# Shaping a nanobody against a bacterial integrase

The starting design is a 125-residue nanobody that sits against a largely helical surface of a bacterial integrase, using all three CDR loops and part of its framework. Every structure and binding effect described here is predicted by computation rather than measured.

Target, possibly a single domain of the protein: MTKAETERHLRGIYFEWIRENRDTSEKELSFHGYICHLPNFSAFRFGAARDYQQTAMWVREWNEQLGISS

Starting nanobody: QVQLVESGGGLVQTGGSLRLSCAASGRTENIVLMGWFRQAPGKEREFVSSIPIYGDIEFYANSVKGRFTISRDNAKNTVYLQMNSLKAEDTAVYYCAAVELKRPSPRGLKAKVYWGQGTQVTVSS

The predicted pose of the binder on its target:
Amino acid sequence: MTKAETERHLRGIYFEWIRENRDTSEKELSFHGYICHLPNFSAFRFGAARDYQQTAMWVREWNEQLGISS
Amino acid sequence: QVQLVESGGGLVQTGGSLRLSCAASGRTENIVLMGWFRQAPGKEREFVSSIPIYGDIEFYANSVKGRFTISRDNAKNTVYLQMNSLKAEDTAVYYCAAVELKRPSPRGLKAKVYWGQGTQVTVSS
């Protein structure tokens, strides 16, 4: 996958995941743990940023879109 | 429940090394990721490193890349952080974290984060 494809794919996953995880603490860390356990994790691409740091940046952005505090 | 116990902190001079350990106990079968965060006085807690329980991938903050190495021993439910070339700015309380996934329903997984008590690392010149 490309980075752009990964971002779109993970956004779809996050919007579903958050339904069960609105009250989950440390959403950046916990979502990173969730995606690391997925069987297709090795296909994800994060560009030059580290997987955690890029994932954390996306989660912060998606939380703003959803009106969710961390 | 999961309990995390850190060890290996201490006082060391710049350029020195320390090795931190984090042992997980209790119901550890659903842990998918373990890692390290740190917090210096007056600062927010920041990511240092993490490692999935399975696979051969490790993650690092840019500030520690090339100096710190995370590893795991799954038989002992333990992760390690080897810290080399330590600098004054590495002074902090280091916290172990673990991510657990549980299935509260057929359609989704709920994550939970566990934290250790922290271990002090002090780097003096």
């Amino acid at each position: 996958m490309t980075k752009a494809e990964t971002e779109r794919h993970l956004r779809g996953i996050y919007f579903e995941w958050i339904r069960e995880n609105r009250d989950t603490s440390e959403k950046e860390l916990s979502f990173h743990g969730y995606i690391c356990h997925l069987p297709n994790f090795s296909a994800f691409r994060f560009g030059a940023a580290r997987d955690y740091q890029q994932t954390a940046m996306w989660v912060r952005e998606w939380n703003e879109q959803l009106g969710i505090s961390s | 429940q999961v309990q995390l116990v850190e060890s290996g902190g201490g006082l060391v001079q710049t350029g020195g090394s320390l090795r931190l350990s984090c042992a997980a106990s209790g119901r550890t079968e659903n842990i998918v990721l373990m890692g390290w965060f740190r917090q210096a006085p007056g600062k927010e807690r920041e990511f240092v490193s993490s490692i999935p329980i399975y696979g051969d991938i490790e993650f690092y903050a840019n500030s520690v890349k090339g100096r710190f190495t995370i590893s795991r021993d799954n038989a002992k439910n333990t992760v390690y952080l080897q810290m080399n070339s330590l600098k004054a700015e590495d002074t902090a309380v280091y916290y172990c974290a673990a991510v657990e996934l549980k299935r509260p329903s057929p359609r989704g997984l709920k994550a939970k984060v566990y934290w250790g008590q922290g271990t002090q690392v002090t780097v003096s010149s």

Numbering runs sequentially along each chain, with no antibody scheme, and residues belong to the nanobody unless marked as the target's.

In CDR1, Val32 and Leu33 cover target His32, Gly33 and His37, while Phe59 in CDR2 nestles among target His32, Cys36, Phe41 and Asp51. Phe37, Val99, Val113 and Trp115 surround target Leu29. The CDR3 backbone hydrogen-bonds to target Asn21 and Thr24, and Lys110 forms a salt bridge with target Asp23. Each candidate is made from the best design so far, called the template.

## Around target Leu29 and Gly33

What happens with p.Ala97Ile and p.Val113Ser, at opposite ends of CDR3? The pair is predicted to impair binding strongly. Ile97 rests more fully on target Leu29, but Ser113 only grazes target Glu26, Leu29 and Ser30, which valine covered, and Trp115 also loses that leucine. Thinner nonpolar cover probably outweighs the new contact.

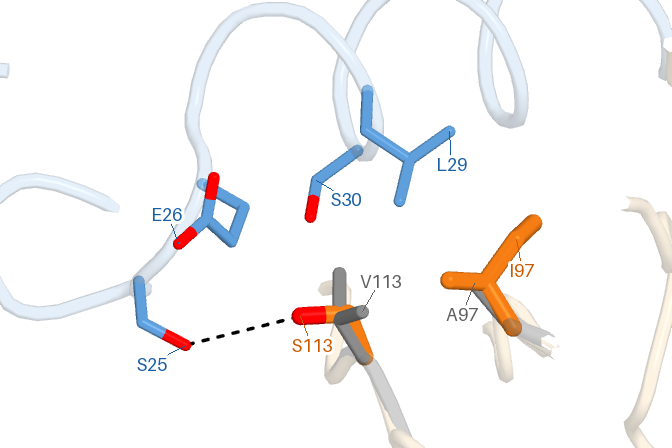
Substitutions p.Ala97Ile and p.Val113Ser near target Glu26, Leu29 and Ser30, with old side chains gray, new ones orange and target residues blue. Each close-up shows one of several predicted models, with close polar atoms joined by dashes; a bond that most other predictions lack is treated as absent in the text.

How does p.Leu33Phe in CDR1 fare alongside p.Val99Ile in CDR3? This candidate is computed to be unfavorable. Phe33 additionally reaches target Cys36, but Phe59 loses that contact, and Ile99 gives up target Ser30. The extra bulk seems to reshuffle the packing without tightening it.

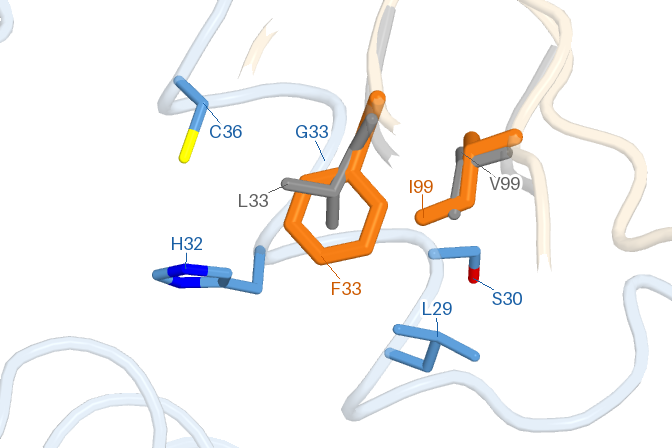
Substitutions p.Leu33Phe and p.Val99Ile beside target Leu29, Ser30, His32, Gly33 and Cys36.

## The edges near target Leu38 and Glu20

What does p.Gly55Arg do in CDR2? It is predicted to improve binding and enters the template. Glycine has no lasting contact, whereas arginine lies against target Phe41 and hydrogen-bonds to the backbone of target Cys36 and Leu38. Carbonyls at the end of a helix often lack partners, so a long hydrogen-bond donor plausibly suits this spot.

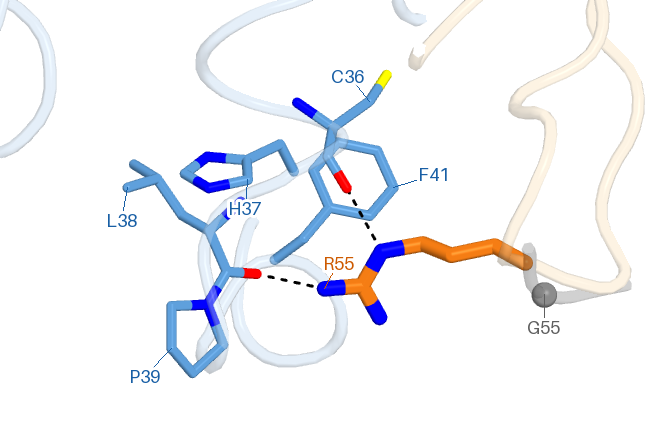
Substitution p.Gly55Arg with target Cys36, His37, Leu38 and Phe41.

And p.Pro104Ile with p.Leu109Val, both in CDR3? The result is a predicted gain, and both are carried forward. Unlike proline, Ile104 leans on target Glu20, although Arg107 loses a salt bridge there. Val109 retains the backbone hydrogen bond to target Asn21 and the contact with target Tyr34. New packing or a freer loop may help, but neither substitution is tested alone.

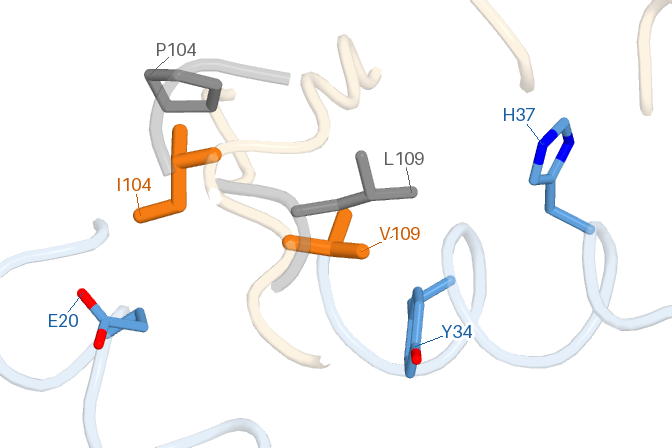
Substitutions p.Pro104Ile and p.Leu109Val near target Glu20, Tyr34 and His37.

What follows from p.Gly108Arg and p.Lys110Arg in the same loop? Together they are predicted to be deleterious. Both arginines form salt bridges with target Glu20, while lysine's bridge to target Asp23 and its hydrogen bond to the target Glu20 backbone disappear. Crowding two charges onto one carboxylate may be a poor trade.

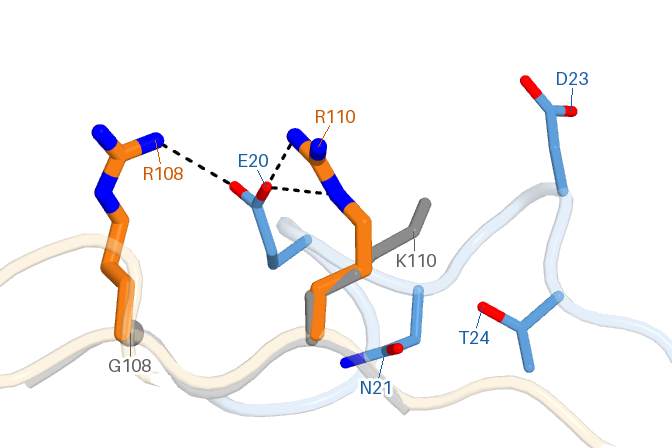
Substitutions p.Gly108Arg and p.Lys110Arg beside target Glu20 and Asp23.

What if p.Lys110Arg comes with the reversion p.Arg55Gly? Binding is predicted to be impaired. Glycine surrenders the contacts with target Cys36, Leu38 and Phe41, and Arg110 again pairs with target Glu20 in place of Asp23. Either change could contribute.

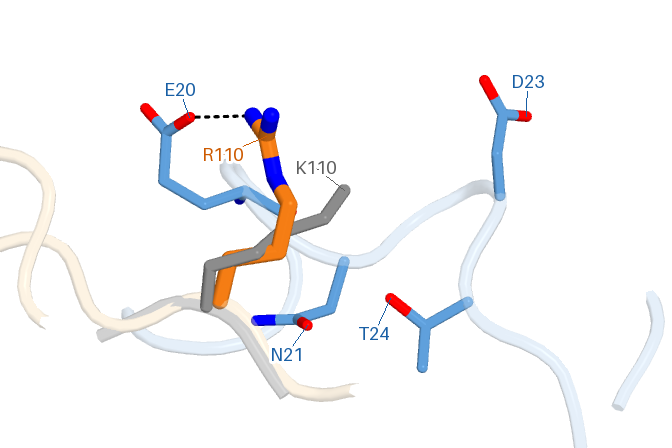
Substitution p.Lys110Arg with target Glu20, Asn21, Asp23 and Thr24.

## The central helix and its flanks

How do p.Ser50Trp in CDR2 and p.Ile104Tyr in CDR3 affect binding? They bring a large predicted loss. Serine only brushes target His32, whereas tryptophan presses on the already surrounded target Leu29. Tyr104 keeps little contact with target Glu20, and Pro52 leaves target Cys36. The rings may be too large for these sites.

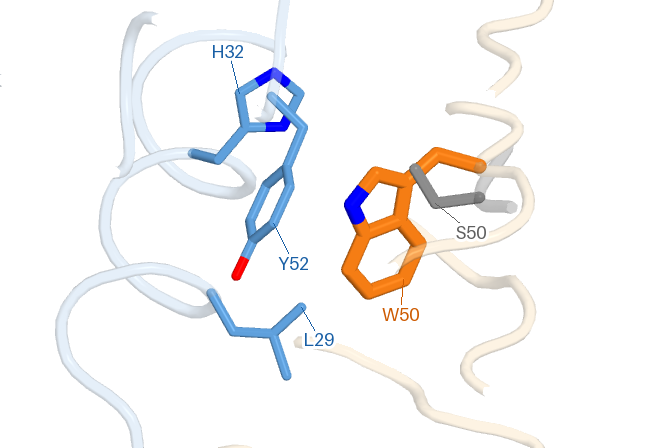
Substitution p.Ser50Trp among target Leu29, His32 and Tyr52.

What about p.Lys110Ser and p.Val113Ile in CDR3? This pair is computed to be highly unfavorable. Short, uncharged Ser110 loses the salt bridge to target Asp23 and the hydrogen bond to the target Glu20 backbone. Ile113 holds target Leu29 and Ser30 but drops Glu26, so both sites may share the cost.

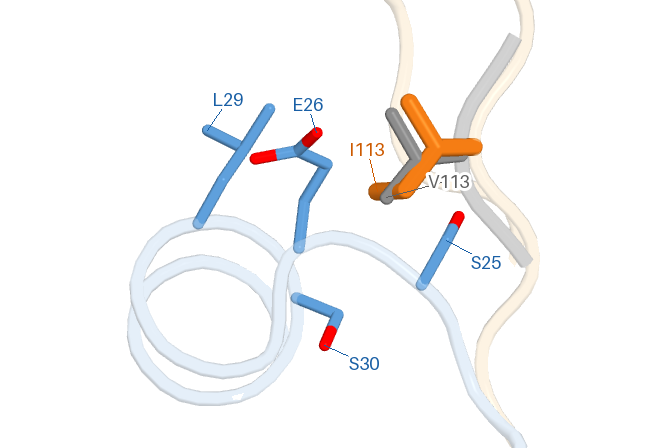
Substitution p.Val113Ile beside target Glu26, Leu29 and Ser30.

What is the effect of p.Tyr54Gly in CDR2? It is predicted to be neutral, and the template keeps tyrosine. Neither residue touches the target consistently. Nearby, Val32 and Arg55 gain contacts with target His37 while Arg55 loses target Leu38 and Phe41, shifts that may roughly cancel.

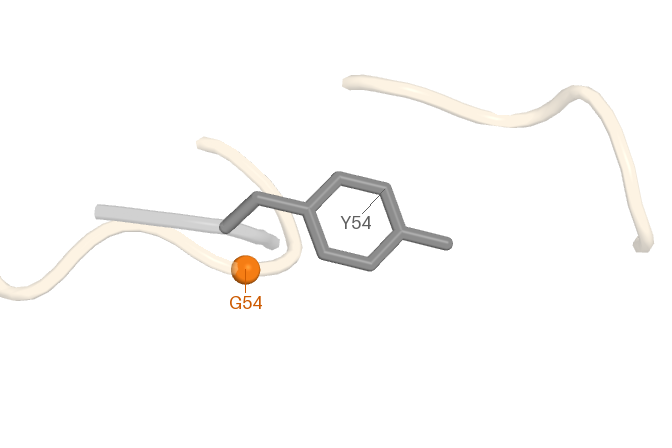
Substitution p.Tyr54Gly, with no target residue near enough to be drawn.

How does CDR3 respond to p.Ala111Trp and p.Val113Phe? The candidate is predicted to be severely deleterious. In the template, the Ala111 backbone bonds to target Asn21 and Thr24, and Val113 lies over target Leu29. No reliable bound arrangement emerges for the candidate, so crowding by the rings is a guess that contacts cannot confirm.

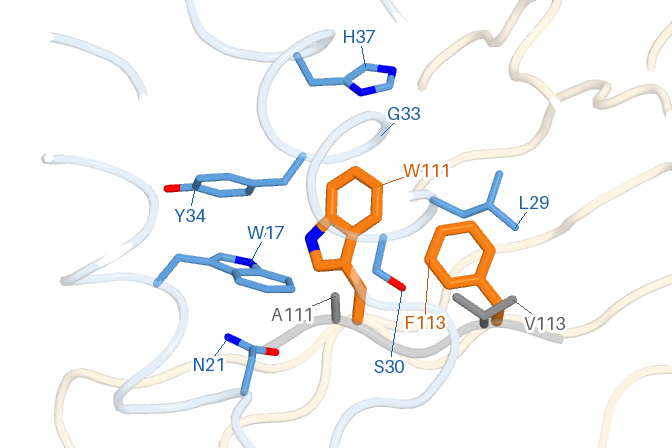
Substitutions p.Ala111Trp and p.Val113Phe with target Trp17, Asn21, Leu29, Ser30 and Tyr34.

Where does p.Arg55Val with p.Val113His lead? It leads to a steep predicted loss. Val55 cannot supply arginine's hydrogen bonds and scarcely reaches target Cys36. His113 hydrogen-bonds to target Ser25 but abandons target Leu29 and Ser30, and its new polar contacts apparently fail to compensate.

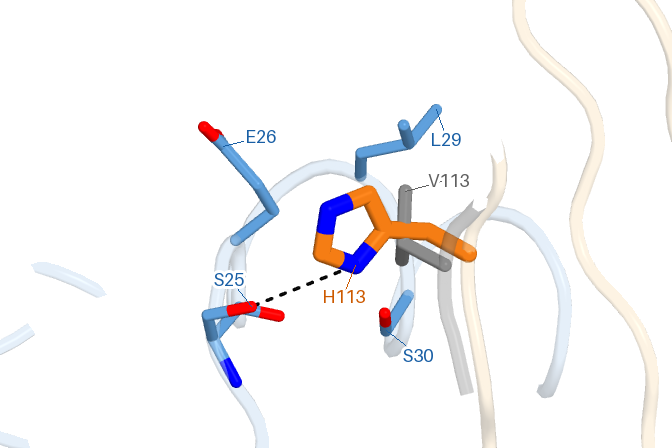
Substitution p.Val113His near target Ser25, Glu26, Leu29 and Ser30.

## Around target His32, His37 and Phe41

What comes of p.Val32Leu in CDR1 with p.Ser50Gly in CDR2? The combination is computed to be unfavorable. Leu32 stays on target His37 and adds a backbone hydrogen bond, while Gly50 loses a faint contact with target His32. The cost may lie elsewhere, since Phe37, Phe59 and Leu101 part from target Tyr52, Phe41 and His37, respectively.

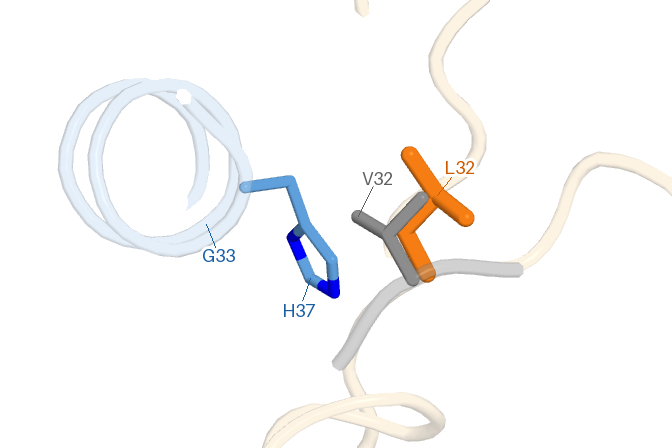
Substitution p.Val32Leu beside target Gly33 and His37.

How does p.Ile57Val in CDR2 fare? Predicted binding is essentially unchanged, and the template stays. Isoleucine only skims target Phe41, so there is probably little to lose when the shorter valine falls out of reach.

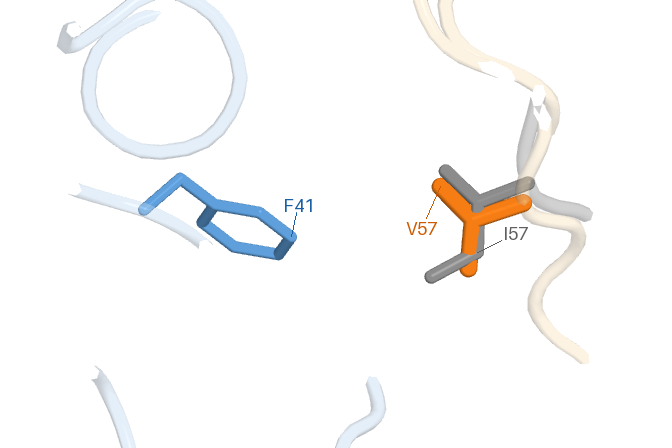
Substitution p.Ile57Val with target Phe41.

What do p.Arg55Ile and p.Phe59Tyr do together in CDR2? They are predicted to impair binding greatly. Ile55 touches target Cys36 and Phe41 but offers no side-chain donor to the target backbone. Tyr59 hydrogen-bonds to target Asp51 and meets target Tyr52, while leaving target Cys36 and Phe41.

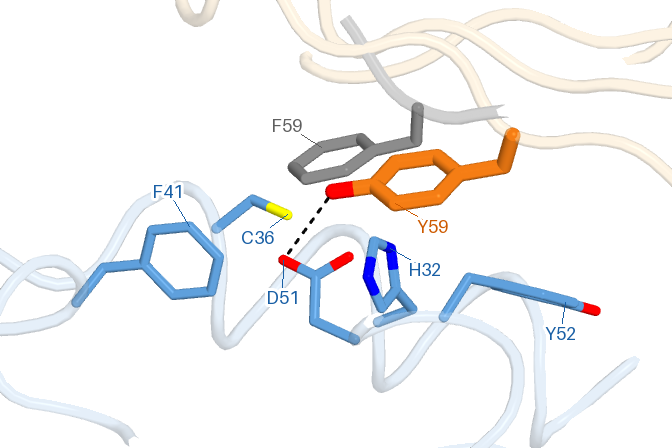
Substitution p.Phe59Tyr among target His32, Cys36, Phe41, Asp51 and Tyr52.

And p.Phe59Tyr alone? It is predicted to be deleterious, though less so than the pair. Tyrosine again bonds to target Asp51 and loses target Phe41, suggesting that aromatic packing is worth more here than the hydroxyl. The comparison also implies that p.Arg55Ile adds a cost of its own.

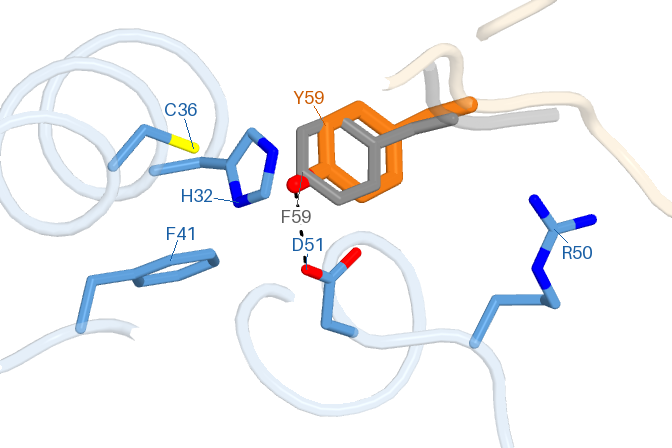
Substitution p.Phe59Tyr with target His32, Cys36, Phe41, Arg50 and Asp51.

## Around target Tyr34

What happens when p.Leu101Glu accompanies p.Gly108Arg in CDR3? The pair is predicted to be beneficial, and both join the template. Glu101 keeps leucine's contact with target Tyr34 but not His37. Arg108 lies along target Glu20 and forms a salt bridge where glycine hardly reached, this time with Lys110 retained. Val32 and Ser50 also gain hydrogen bonds to target His37 and His32, respectively. The new bridge plausibly helps, although its share is not isolated.

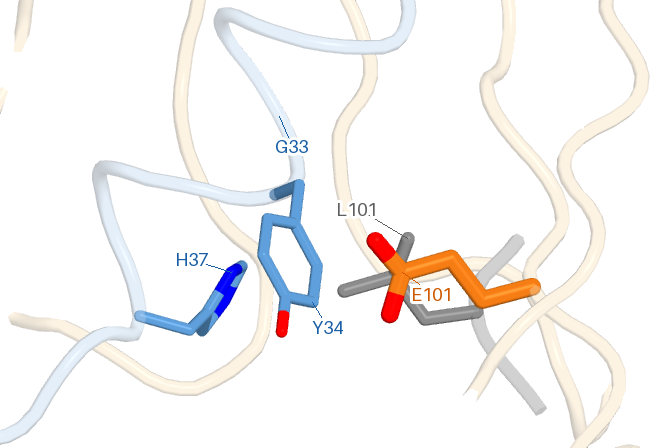
Substitution p.Leu101Glu near target Gly33, Tyr34 and His37.

How does p.Leu33Val in CDR1 combine with p.Glu101Tyr? The candidate is computed to be strongly unfavorable. Tyr101 adds hydrogen bonds to the backbone of target Ser30 and Tyr34, but the shorter Val33 loses target His32, and the bonds just gained by Val32 and Ser50 vanish. These losses appear to dominate.

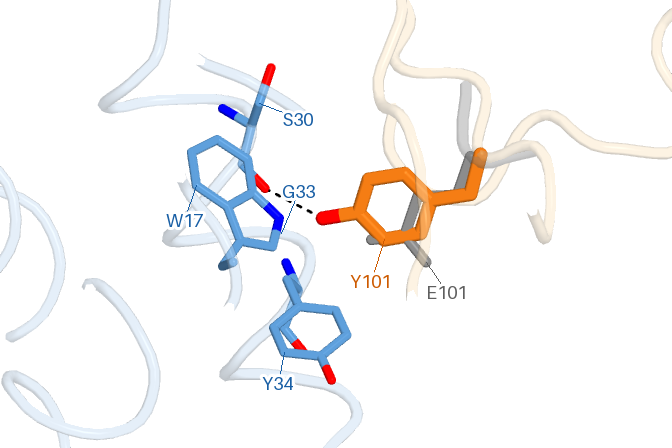
Substitution p.Glu101Tyr beside target Trp17, Ser30, Gly33 and Tyr34.

## The whole interface

The best design carries p.Gly55Arg, p.Leu101Glu, p.Pro104Ile, p.Gly108Arg and p.Leu109Val. It is predicted to bind far better than the starting design, with a confidently modelled interface.

Final nanobody: QVQLVESGGGLVQTGGSLRLSCAASGRTENIVLMGWFRQAPGKEREFVSSIPIYRDIEFYANSVKGRFTISRDNAKNTVYLQMNSLKAEDTAVYYCAAVEEKRISPRRVKAKVYWGQGTQVTVSS

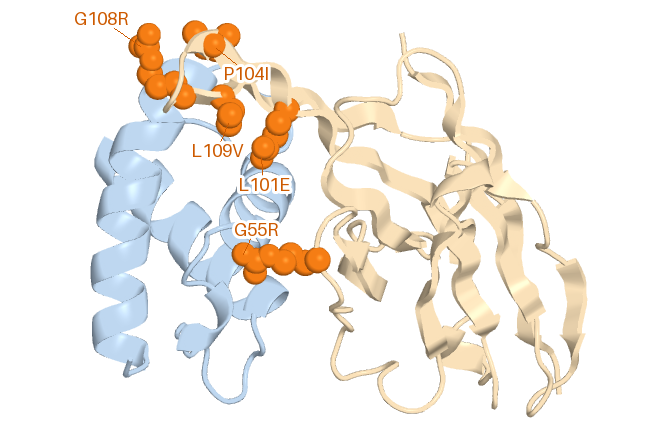
The final complex, with the target pale blue, the nanobody pale orange and side chains that differ from the start as orange spheres.

The predictions favor a preserved nonpolar core: Phe37, Val99, Val113 and Trp115 around target Leu29, Leu33 against target His32, and Phe59 against target Phe41. At the edges, they favor long, positively charged side chains with separate partners: Arg55 for the target backbone near Leu38, Arg108 for target Glu20 and Lys110 for target Asp23. Compact Val109 and Ala111 hold target Asn21 through their backbones, Glu101 and Ile104 supply flanking contacts, and positions 54 and 57 tolerate smaller residues.

The predictions argue against a hydroxyl at 59 and, on the evidence of paired substitutions, against replacing Leu33, Lys110 or Val113 or putting large rings at 50 and 111. On this target, a new hydrogen bond is unlikely to repay the loss of core packing.